A tyrosine lay along one helix of a tetratricopeptide repeat protein from Adineta, offering a binder both an aromatic face to lean on and a hydroxyl for hydrogen bonding. This protein, possibly one domain of a longer chain, was the target for a 126-residue nanobody. All structures and binding outcomes described here came from computational prediction, not from measurement.

Target sequence: MGNYPKALSSHEKALEIRQQSLPPNHPNLAMSYNNIGLVYENMGNYSKARTFYEYAIQIGEQSLASNHPNLQNYRNNLEDVKNK

Starting nanobody: QVQLQESGGGLVMTGGSLRLSCAVSGRTHLIPAVAWFRQAPGKEREFVSGMNIVLERTYSADSVKDRFTISRDKTKNTVYLQMNSLKPEDTAVYYCAAATRVIVRGGKFKMSVDYWGQGTQVTVSS

Predicted complex (target, then binder):
């Protein structure tokens, strides 16, 4: 088991900066949400993982082409945790 | 477009409690920041309590932090302000506010408000 609380803290600090400086539909915000979701999934917190993957998808649908690989990755991540 | 609808205001005695609600609708995925402000007669609108709804972090003005609590019901897309131990100086119109950016400076929530509700009156009597 890695140092997930430290990884989470680092990703949350980056998100705070991006929430201040970027437009709310910026693709880097979607990536930050997905990264936080991955940390929660690795910690076994599937409810929070799902929430953050949903945020990533909602933003990605605003800012990326419908067939963009990142958007498909976010959708796959959500599907992987939906039934847990 | 984001719409904010406040409810729950009214008349309450000193020492009493009220819970305000703010229903958030429209393009809500673009709204990481929701807050309550208030405006007493003859005074400027002031920050009361706010929330980064993505990170679930809350901030309150020093004057209310021991008595007021902001919270969220994700399933109803509703933000609440629980107000306990009310005092006459809490009398004001309370406004729900939303922003597309979250700004925290010196541990304090700063908000450039993009959307305002219409307000709900809270009156605290002796």
């Amino acid at each position: 088991m890695g140092n997930y609380p430290k990884a989470l803290s680092s990703h949350e600090k980056a998100l705070e900066i991006r929430q201040q400086s970027l437009p709310p539909n910026h693709p880097n915000l979607a990536m930050s949400y997905n990264n936080i979701g991955l940390v929660y999934e690795n910690m076994g917190n599937y409810s929070k993982a799902r929430t953050f993957y949903e945020y990533a998808i909602q933003i990605g649908e605003q800012s990326l082409a419908s067939n963009h690989p990142n958007l498909q990755n976010y959708r796959n991540n959500l599907e992987d945790v939906k039934n847990k | 477009q984001v719409q904010l609808q406040e409810s729950g205001g009214g008349l309450v005695m000193t020492g009493g409690s009220l819970r305000l609600s703010c229903a958030v609708s429209g393009r809500t995925h673009l709204i990481p920041a929701v807050a309550w402000f208030r405006q007493a007669p003859g005074k400027e609108r002031e920050f009361v309590s706010g929330m980064n709804i993505v990170l679930e972090r809350t901030y309150s003005a020093d004057s209310v932090k021991d008595r007021f609590t902001i919270s969220r019901d994700k399933t109803k897309n509703t933000v609440y302000l629980q107000m306990n131990s009310l005092k006459p100086e809490d009398t004001a119109v309370y406004y729900c506010a939303a922003a597309t950016r979250v700004i925290v400076r010196g541990g304090k929530f700063k908000m450039s408000v993009d959307y305002w509700g219409q307000g709900t009156q809270v009156t605290v009597s002796s």

Residues are numbered sequentially along each chain, not by an antibody scheme, and mutations always refer to the nanobody. At the start, CDR1 reached the target's Pro24, Asn25, Gln58 and Gln62. CDR2 rested on a nonpolar patch that included the tyrosine, Tyr55, and formed salt bridges to the target's Glu12, Glu16 and Lys48. CDR3 lay along target residues Gln19 to Pro24. Each variant was built on and compared with the best design so far, called the reference.

L30Y/R101Q underperformed the starting design in silico. The nanobody's Leu30 had packed on the target's Pro24 and Asn25, while Arg101 had lain against target Gln20 and hydrogen-bonded to the Leu22 backbone. The variant could not be placed reliably, so the effects of a bulkier residue at 30 and a shorter, neutral one at 101 remained unresolved.

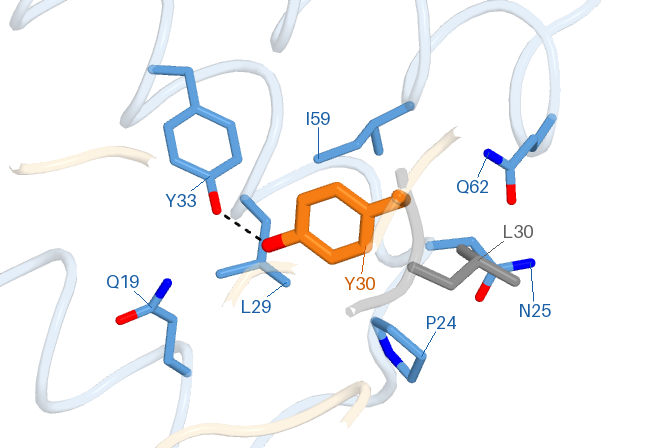
L30Y near Pro24 and Asn25, with the old side chain in gray, the new one in orange and target residues in blue. In every panel, a dashed line is a polar contact in that particular model; the text follows the consensus of the predictions, so the two can differ.

N52L/V54A came out behind in the prediction, with no dependable binding geometry. Asn52 had hydrogen-bonded to the target's Gln19, and Val54 had covered the target's Tyr33, Phe52 and Tyr55. A leucine side chain cannot make that bond and alanine offers less nonpolar surface, so either mutation could have contributed.

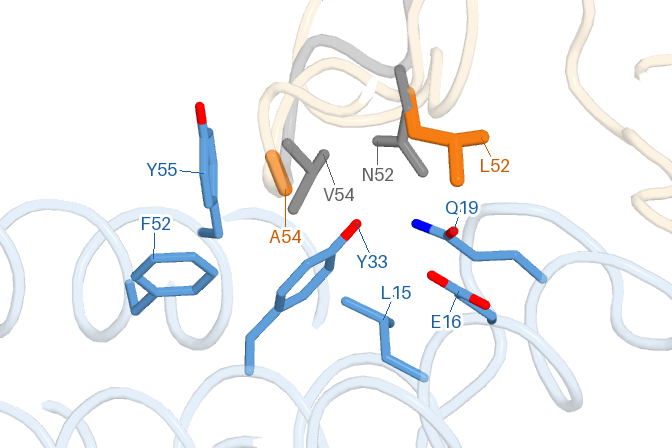
V54A and N52L beside the target's Gln19, Tyr33, Phe52 and Tyr55.

Predicted affinity was also lower for I53T/R57I, whose placement was uncertain. Ile53 had only grazed the target's Tyr55, but Arg57 had formed salt bridges with the target's Glu12 and Glu16. Putting a hydrocarbon side chain opposite these acids was the likelier cause.

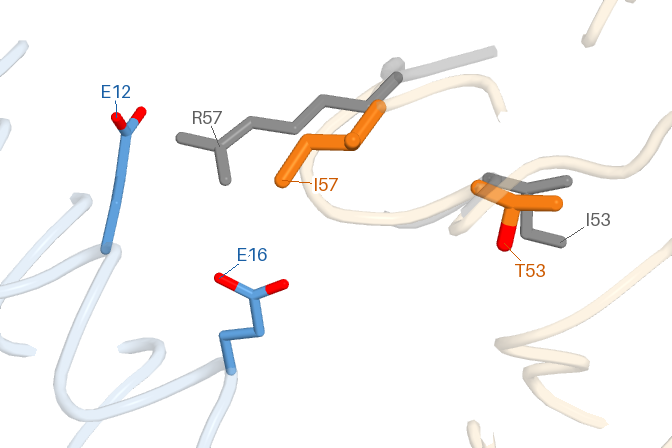
R57I and I53T, shown with the target's Glu12 and Glu16.

V54P/V102F/I103Y outperformed the starting design in silico and became the reference. Pro54 kept valine's contacts with the target's Tyr33 and Tyr55, though not Phe52. The larger Phe102 extended from target Gln19 to Glu16, whereas Tyr103 only brushed the Gln20 that isoleucine had packed against. New hydrogen bonds joined the nanobody's Asn52 and Tyr59 to Glu16, and its Val104 backbone to Gln20, while Arg27 and Arg101 lost theirs. Proline may have stiffened CDR2 and phenylalanine added buried surface, but their contributions were not separated.

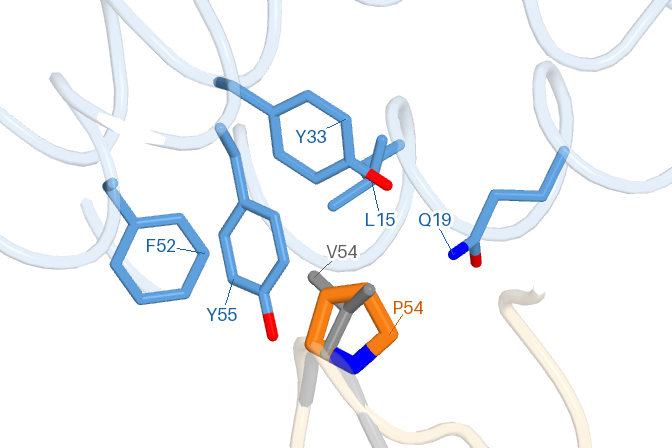
V54P against the target's Tyr33, Phe52 and Tyr55.

I53N/R57K came out ahead in the prediction and was carried forward. Asn53 made no lasting target contact, and Lys57 kept the salt bridge to target Glu16 while giving up Glu12. The nanobody's Asn52 and Tyr59 lost their bonds to Glu16, but Leu30 moved from the target's Pro24 onto Tyr33, Tyr55 and Ile59. That nonpolar packing may have helped, since the mutated residues' own contacts did not explain the gain.

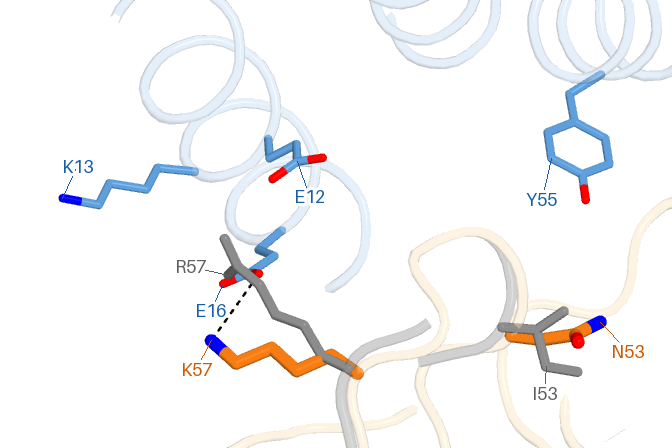
R57K and I53N with the target's Glu12, Glu16 and Tyr55.

H29N/L30I/N52V underperformed this reference in silico. His29 had hydrogen-bonded to the target's Gln62 and Asn52 to the target's Gln19, and their replacements scarcely reached those partners. Ile30 traded target Tyr33 for Gln58. The lost side-chain bonds plausibly outweighed gains elsewhere, including a new link from the Asn53 backbone to Gln19.

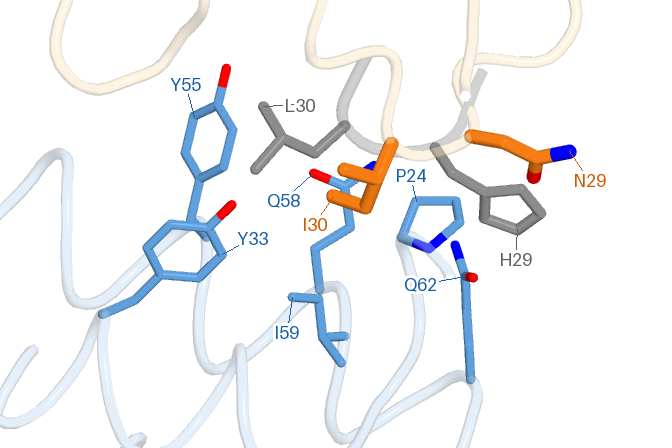
L30I and H29N near the target's Tyr33, Tyr55, Gln58, Ile59 and Gln62.

K57R/F102V/Y103I fell far behind in the prediction and yielded no credible complex. It restored the starting residues opposite the target's Glu16, Gln19 and Gln20 while retaining Asn53 and Pro54. Those two were therefore not enough alone, and at least one of Lys57, Phe102 and Tyr103 appeared to matter in their company.

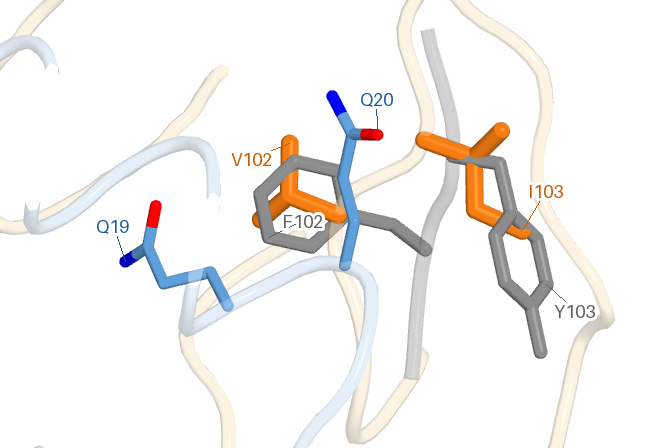
F102V and Y103I beside the target's Gln19 and Gln20.

For P54I/Y103Q, predicted affinity was lower. Ile54 touched the target's Phe52 as well as Tyr33 and Tyr55, but the nanobody's Leu55 lost Phe52, and its Lys74 lost a salt bridge to target Glu54. Gln103 stayed as peripheral as tyrosine had been. The larger residue at 54 seemed to redistribute packing more than add to it, and it lacked proline's backbone restraint.

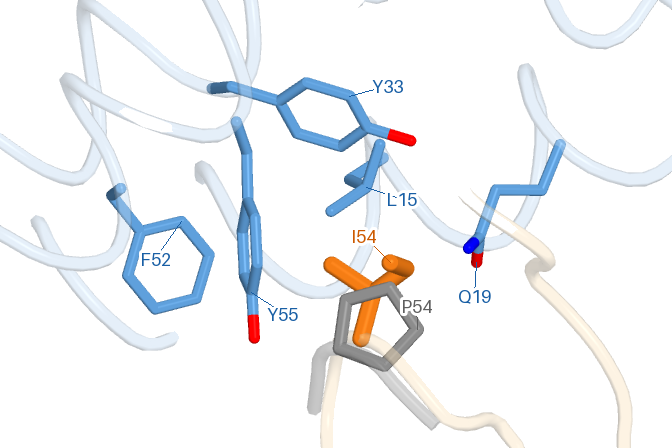
P54I among the target's Tyr33, Phe52 and Tyr55.

R101T/F102I came out behind in the prediction. Thr101 packed on the target's Pro24, where arginine had skimmed Gln20 through Pro23, and Ile102 kept the contact with target Gln19. The nanobody shifted, however, and its Leu30 left the target's Tyr33 and Tyr55. Smaller, β-branched residues in CDR3 may have altered how the whole binder sat.

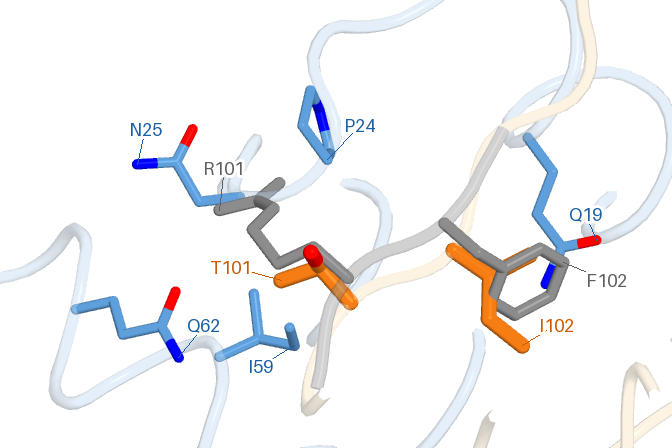
R101T and F102I near the target's Gln19 and Pro24, with the old binder laid onto the new pose.

L55P/V104L underperformed by a wide margin in silico, leaving no trustworthy pose. The nanobody's Leu55 had nestled among the target's Glu12, Leu15, Glu16 and Phe52. Proline has less reach and would constrain the backbone directly after Pro54. Val104 had bonded to target Gln20 through its backbone, which leucine could in principle also do, making L55P the stronger suspect.

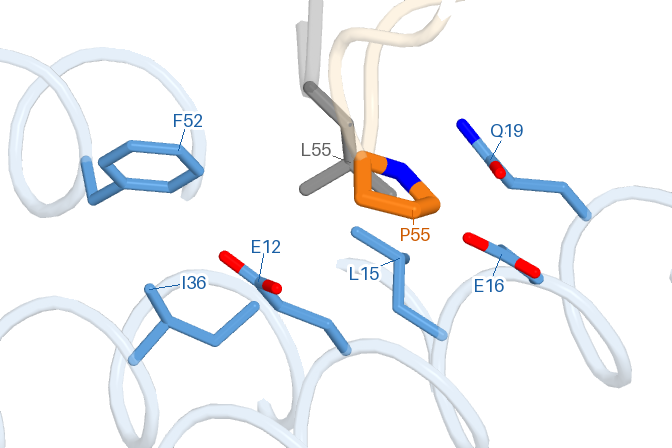
L55P near the target's Glu12, Leu15, Glu16 and Phe52, with the variant laid onto the earlier design's pose.

Predicted affinity was far lower for N52L/P54R, and its position on the target was unresolved. The mutations removed Asn52's hydrogen bond to target Gln19 and put a long, charged side chain where proline had met the target's Tyr33 and Tyr55. Both could have been chemical mismatches.

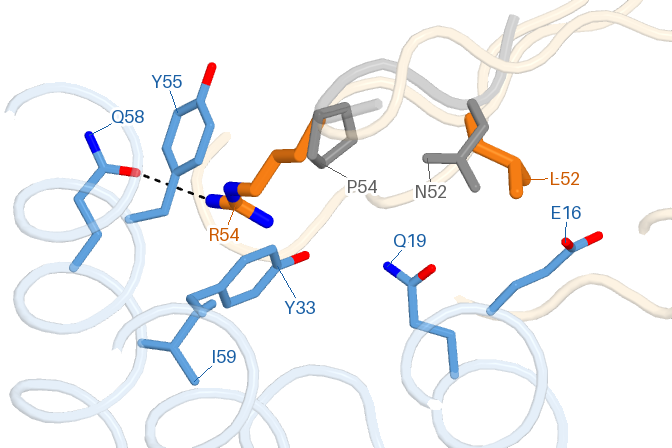
P54R and N52L with the target's Gln19, Tyr33 and Tyr55.

K57Q/Y103Q came out well behind in the prediction. Gln57 still lay against the target's Glu16 but could not form a salt bridge, and Gln103 remained at the fringe of target Gln20. The nanobody's Leu30 also lost the target's Tyr33 and Tyr55. Y103Q had appeared earlier in a milder setback, which pointed toward the missing charge at 57 without isolating it.

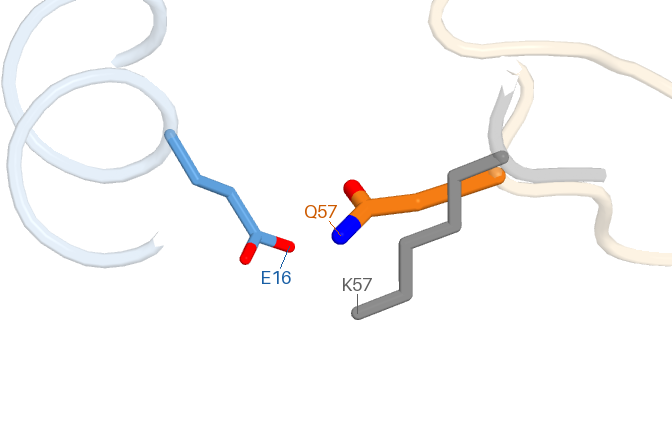
K57Q opposite the target's Glu16.

K57R/V104N strongly underperformed in silico and had no convincing pose. Arginine preserved the charge that had paired with target Glu16, while asparagine put a polar side chain on the residue whose backbone had bonded to target Gln20. Both returns to arginine had now accompanied large losses, suggesting that lysine suited this remodelled loop better, although other mutations were present each time.

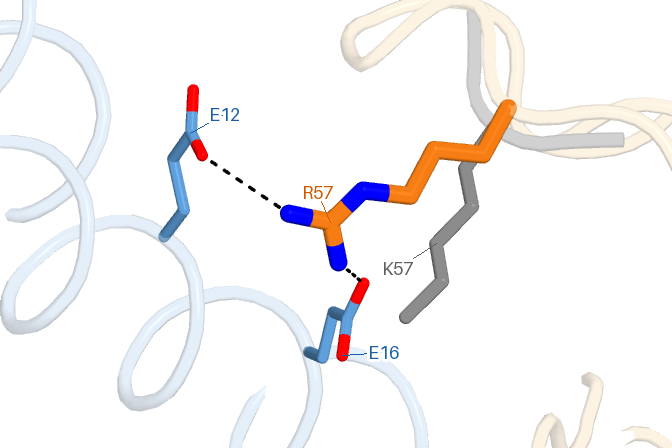
K57R beside the target's Glu12 and Glu16.

With R101Y/F102H/Y103S, predicted affinity was much lower and no reliable complex emerged. Arg101 and Tyr103 had touched the target only lightly, whereas Phe102 had packed on its Gln19. The smaller, more polar histidine may have covered that glutamine poorly, or the combined mutations may have reshaped CDR3.

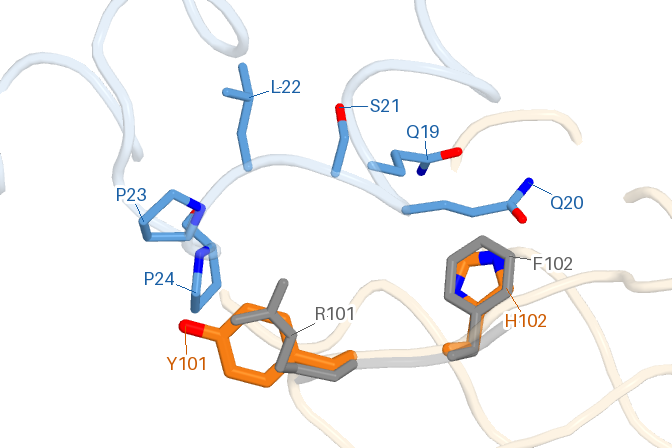
R101Y and F102H along the target's Gln19 to Pro24, with the variant laid onto the earlier design's pose.

H29F/N52R finished far behind the reference in the prediction. Phe29 spread over the target's Tyr55, Gln58, Ile59 and Gln62, without histidine's hydrogen bond. Arg52 kept the bond to target Gln19 and added a salt bridge to Glu16. Meanwhile Leu30 lost the target's Tyr33, Tyr55 and Ile59. The larger side chains may have displaced useful packing, and their extra contacts brought no net benefit.

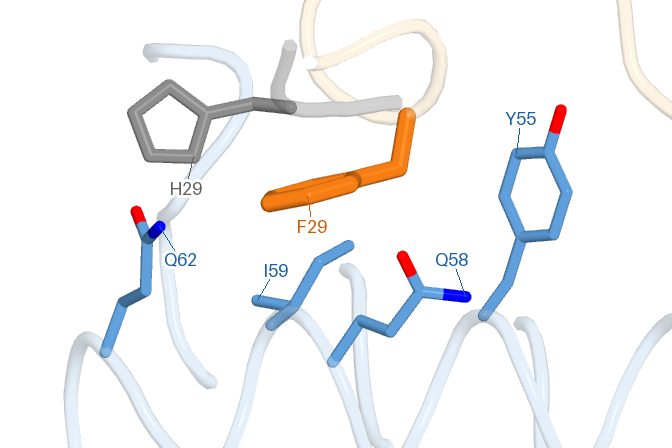
H29F near the target's Tyr55, Gln58, Ile59 and Gln62, with the old binder laid onto the new pose.

H29Y/P32Q underperformed in silico. Tyr29 preserved the hydrogen bond to the target's Gln62 and packed on Gln58 and Ile59, while Gln32 reached target Gln19 and Pro24 where proline had barely made contact. Leu30 withdrew from the target's Tyr33, Tyr55 and Ile59 to Pro24 and Asn25. Added bulk again seemed to draw CDR1 off the tyrosines, though losing proline's rigidity could also have contributed.

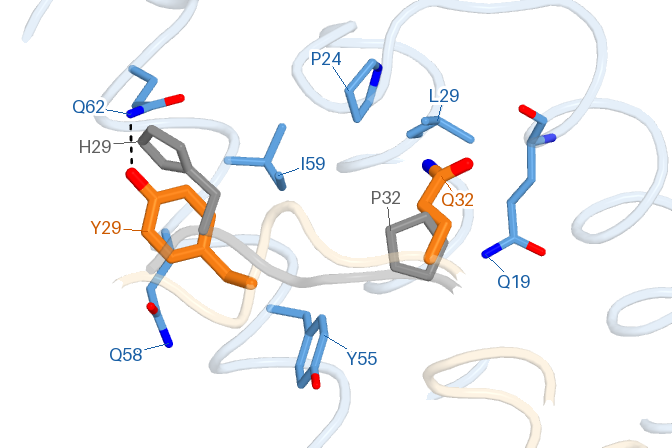
H29Y and P32Q near the target's Gln19, Pro24, Gln58, Ile59 and Gln62, with the old binder laid onto the new pose.

H29A/Y103E came out far ahead in the prediction and became the reference. Ala29 gave up histidine's bond to the target's Gln62, settled against Tyr33, Tyr55, Gln58 and Ile59, and hydrogen-bonded to Gln58 through its backbone. Leu30 again left the tyrosines, but this time Ala29 covered them, with the nanobody's Thr28 joining it on Tyr55. Arg27 gained a salt bridge to target Glu61. Glu103 only grazed target Gln20, so the contacts suggested that a small residue at 29 let CDR1 lie closer, although an effect of the new charge could not be excluded.

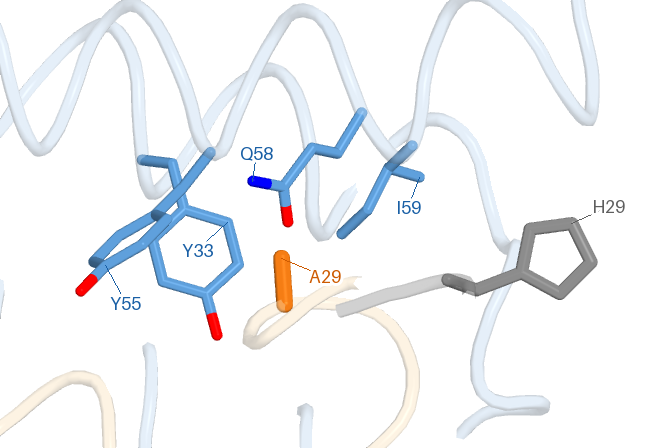
H29A against the target's Tyr33, Tyr55, Gln58 and Ile59, with the old binder laid onto the new pose.

That variant was the best design overall. It differed from the start by H29A/I53N/V54P/R57K/V102F/I103E, far outperformed it in silico and had a confidently predicted interface.

Final nanobody: QVQLQESGGGLVMTGGSLRLSCAVSGRTALIPAVAWFRQAPGKEREFVSGMNNPLEKTYSADSVKDRFTISRDKTKNTVYLQMNSLKPEDTAVYYCAAATRFEVRGGKFKMSVDYWGQGTQVTVSS

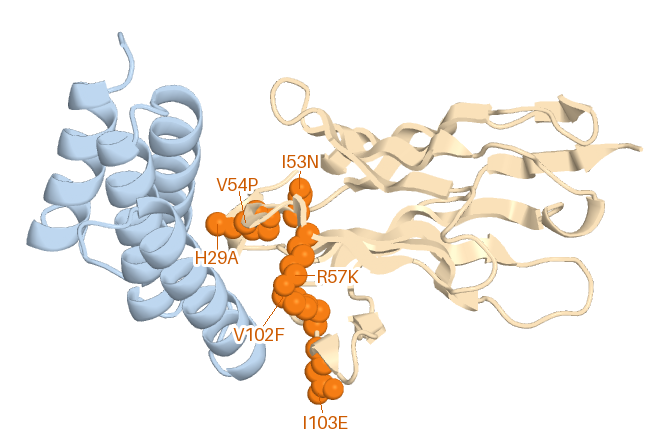
The final complex, with the target in pale blue, the nanobody in pale orange and side chains that differ from the start as orange spheres.

The predictions favored compact, nonpolar side chains over the target's Tyr33 and Tyr55, supplied by the nanobody's Ala29 and Pro54, with Leu55 beside the target's Leu15 and Phe52. Polar partners surrounded this core. Nanobody Lys57 paired with target Glu16, Glu56 with Lys48, Arg27 with Glu61, Asn52 with Gln19, and framework Arg72 with Tyr55. In CDR3, the favored design laid the aromatic Phe102 across the target's Gln19 and Gln20, with a backbone hydrogen bond from Val104 alongside, while position 103 stayed peripheral and accommodated an acid.

The predictions disfavored variants with large aromatics at 29, replacements for Asn52 or Phe102, arginine at 54, proline at 55 or a neutral residue at 57. Because every mutation was tested in combination, these were trends rather than individual effects. Overall, the modelled target rewarded close-fitting loops and matched polar partners more than larger side chains that simply touched more of it.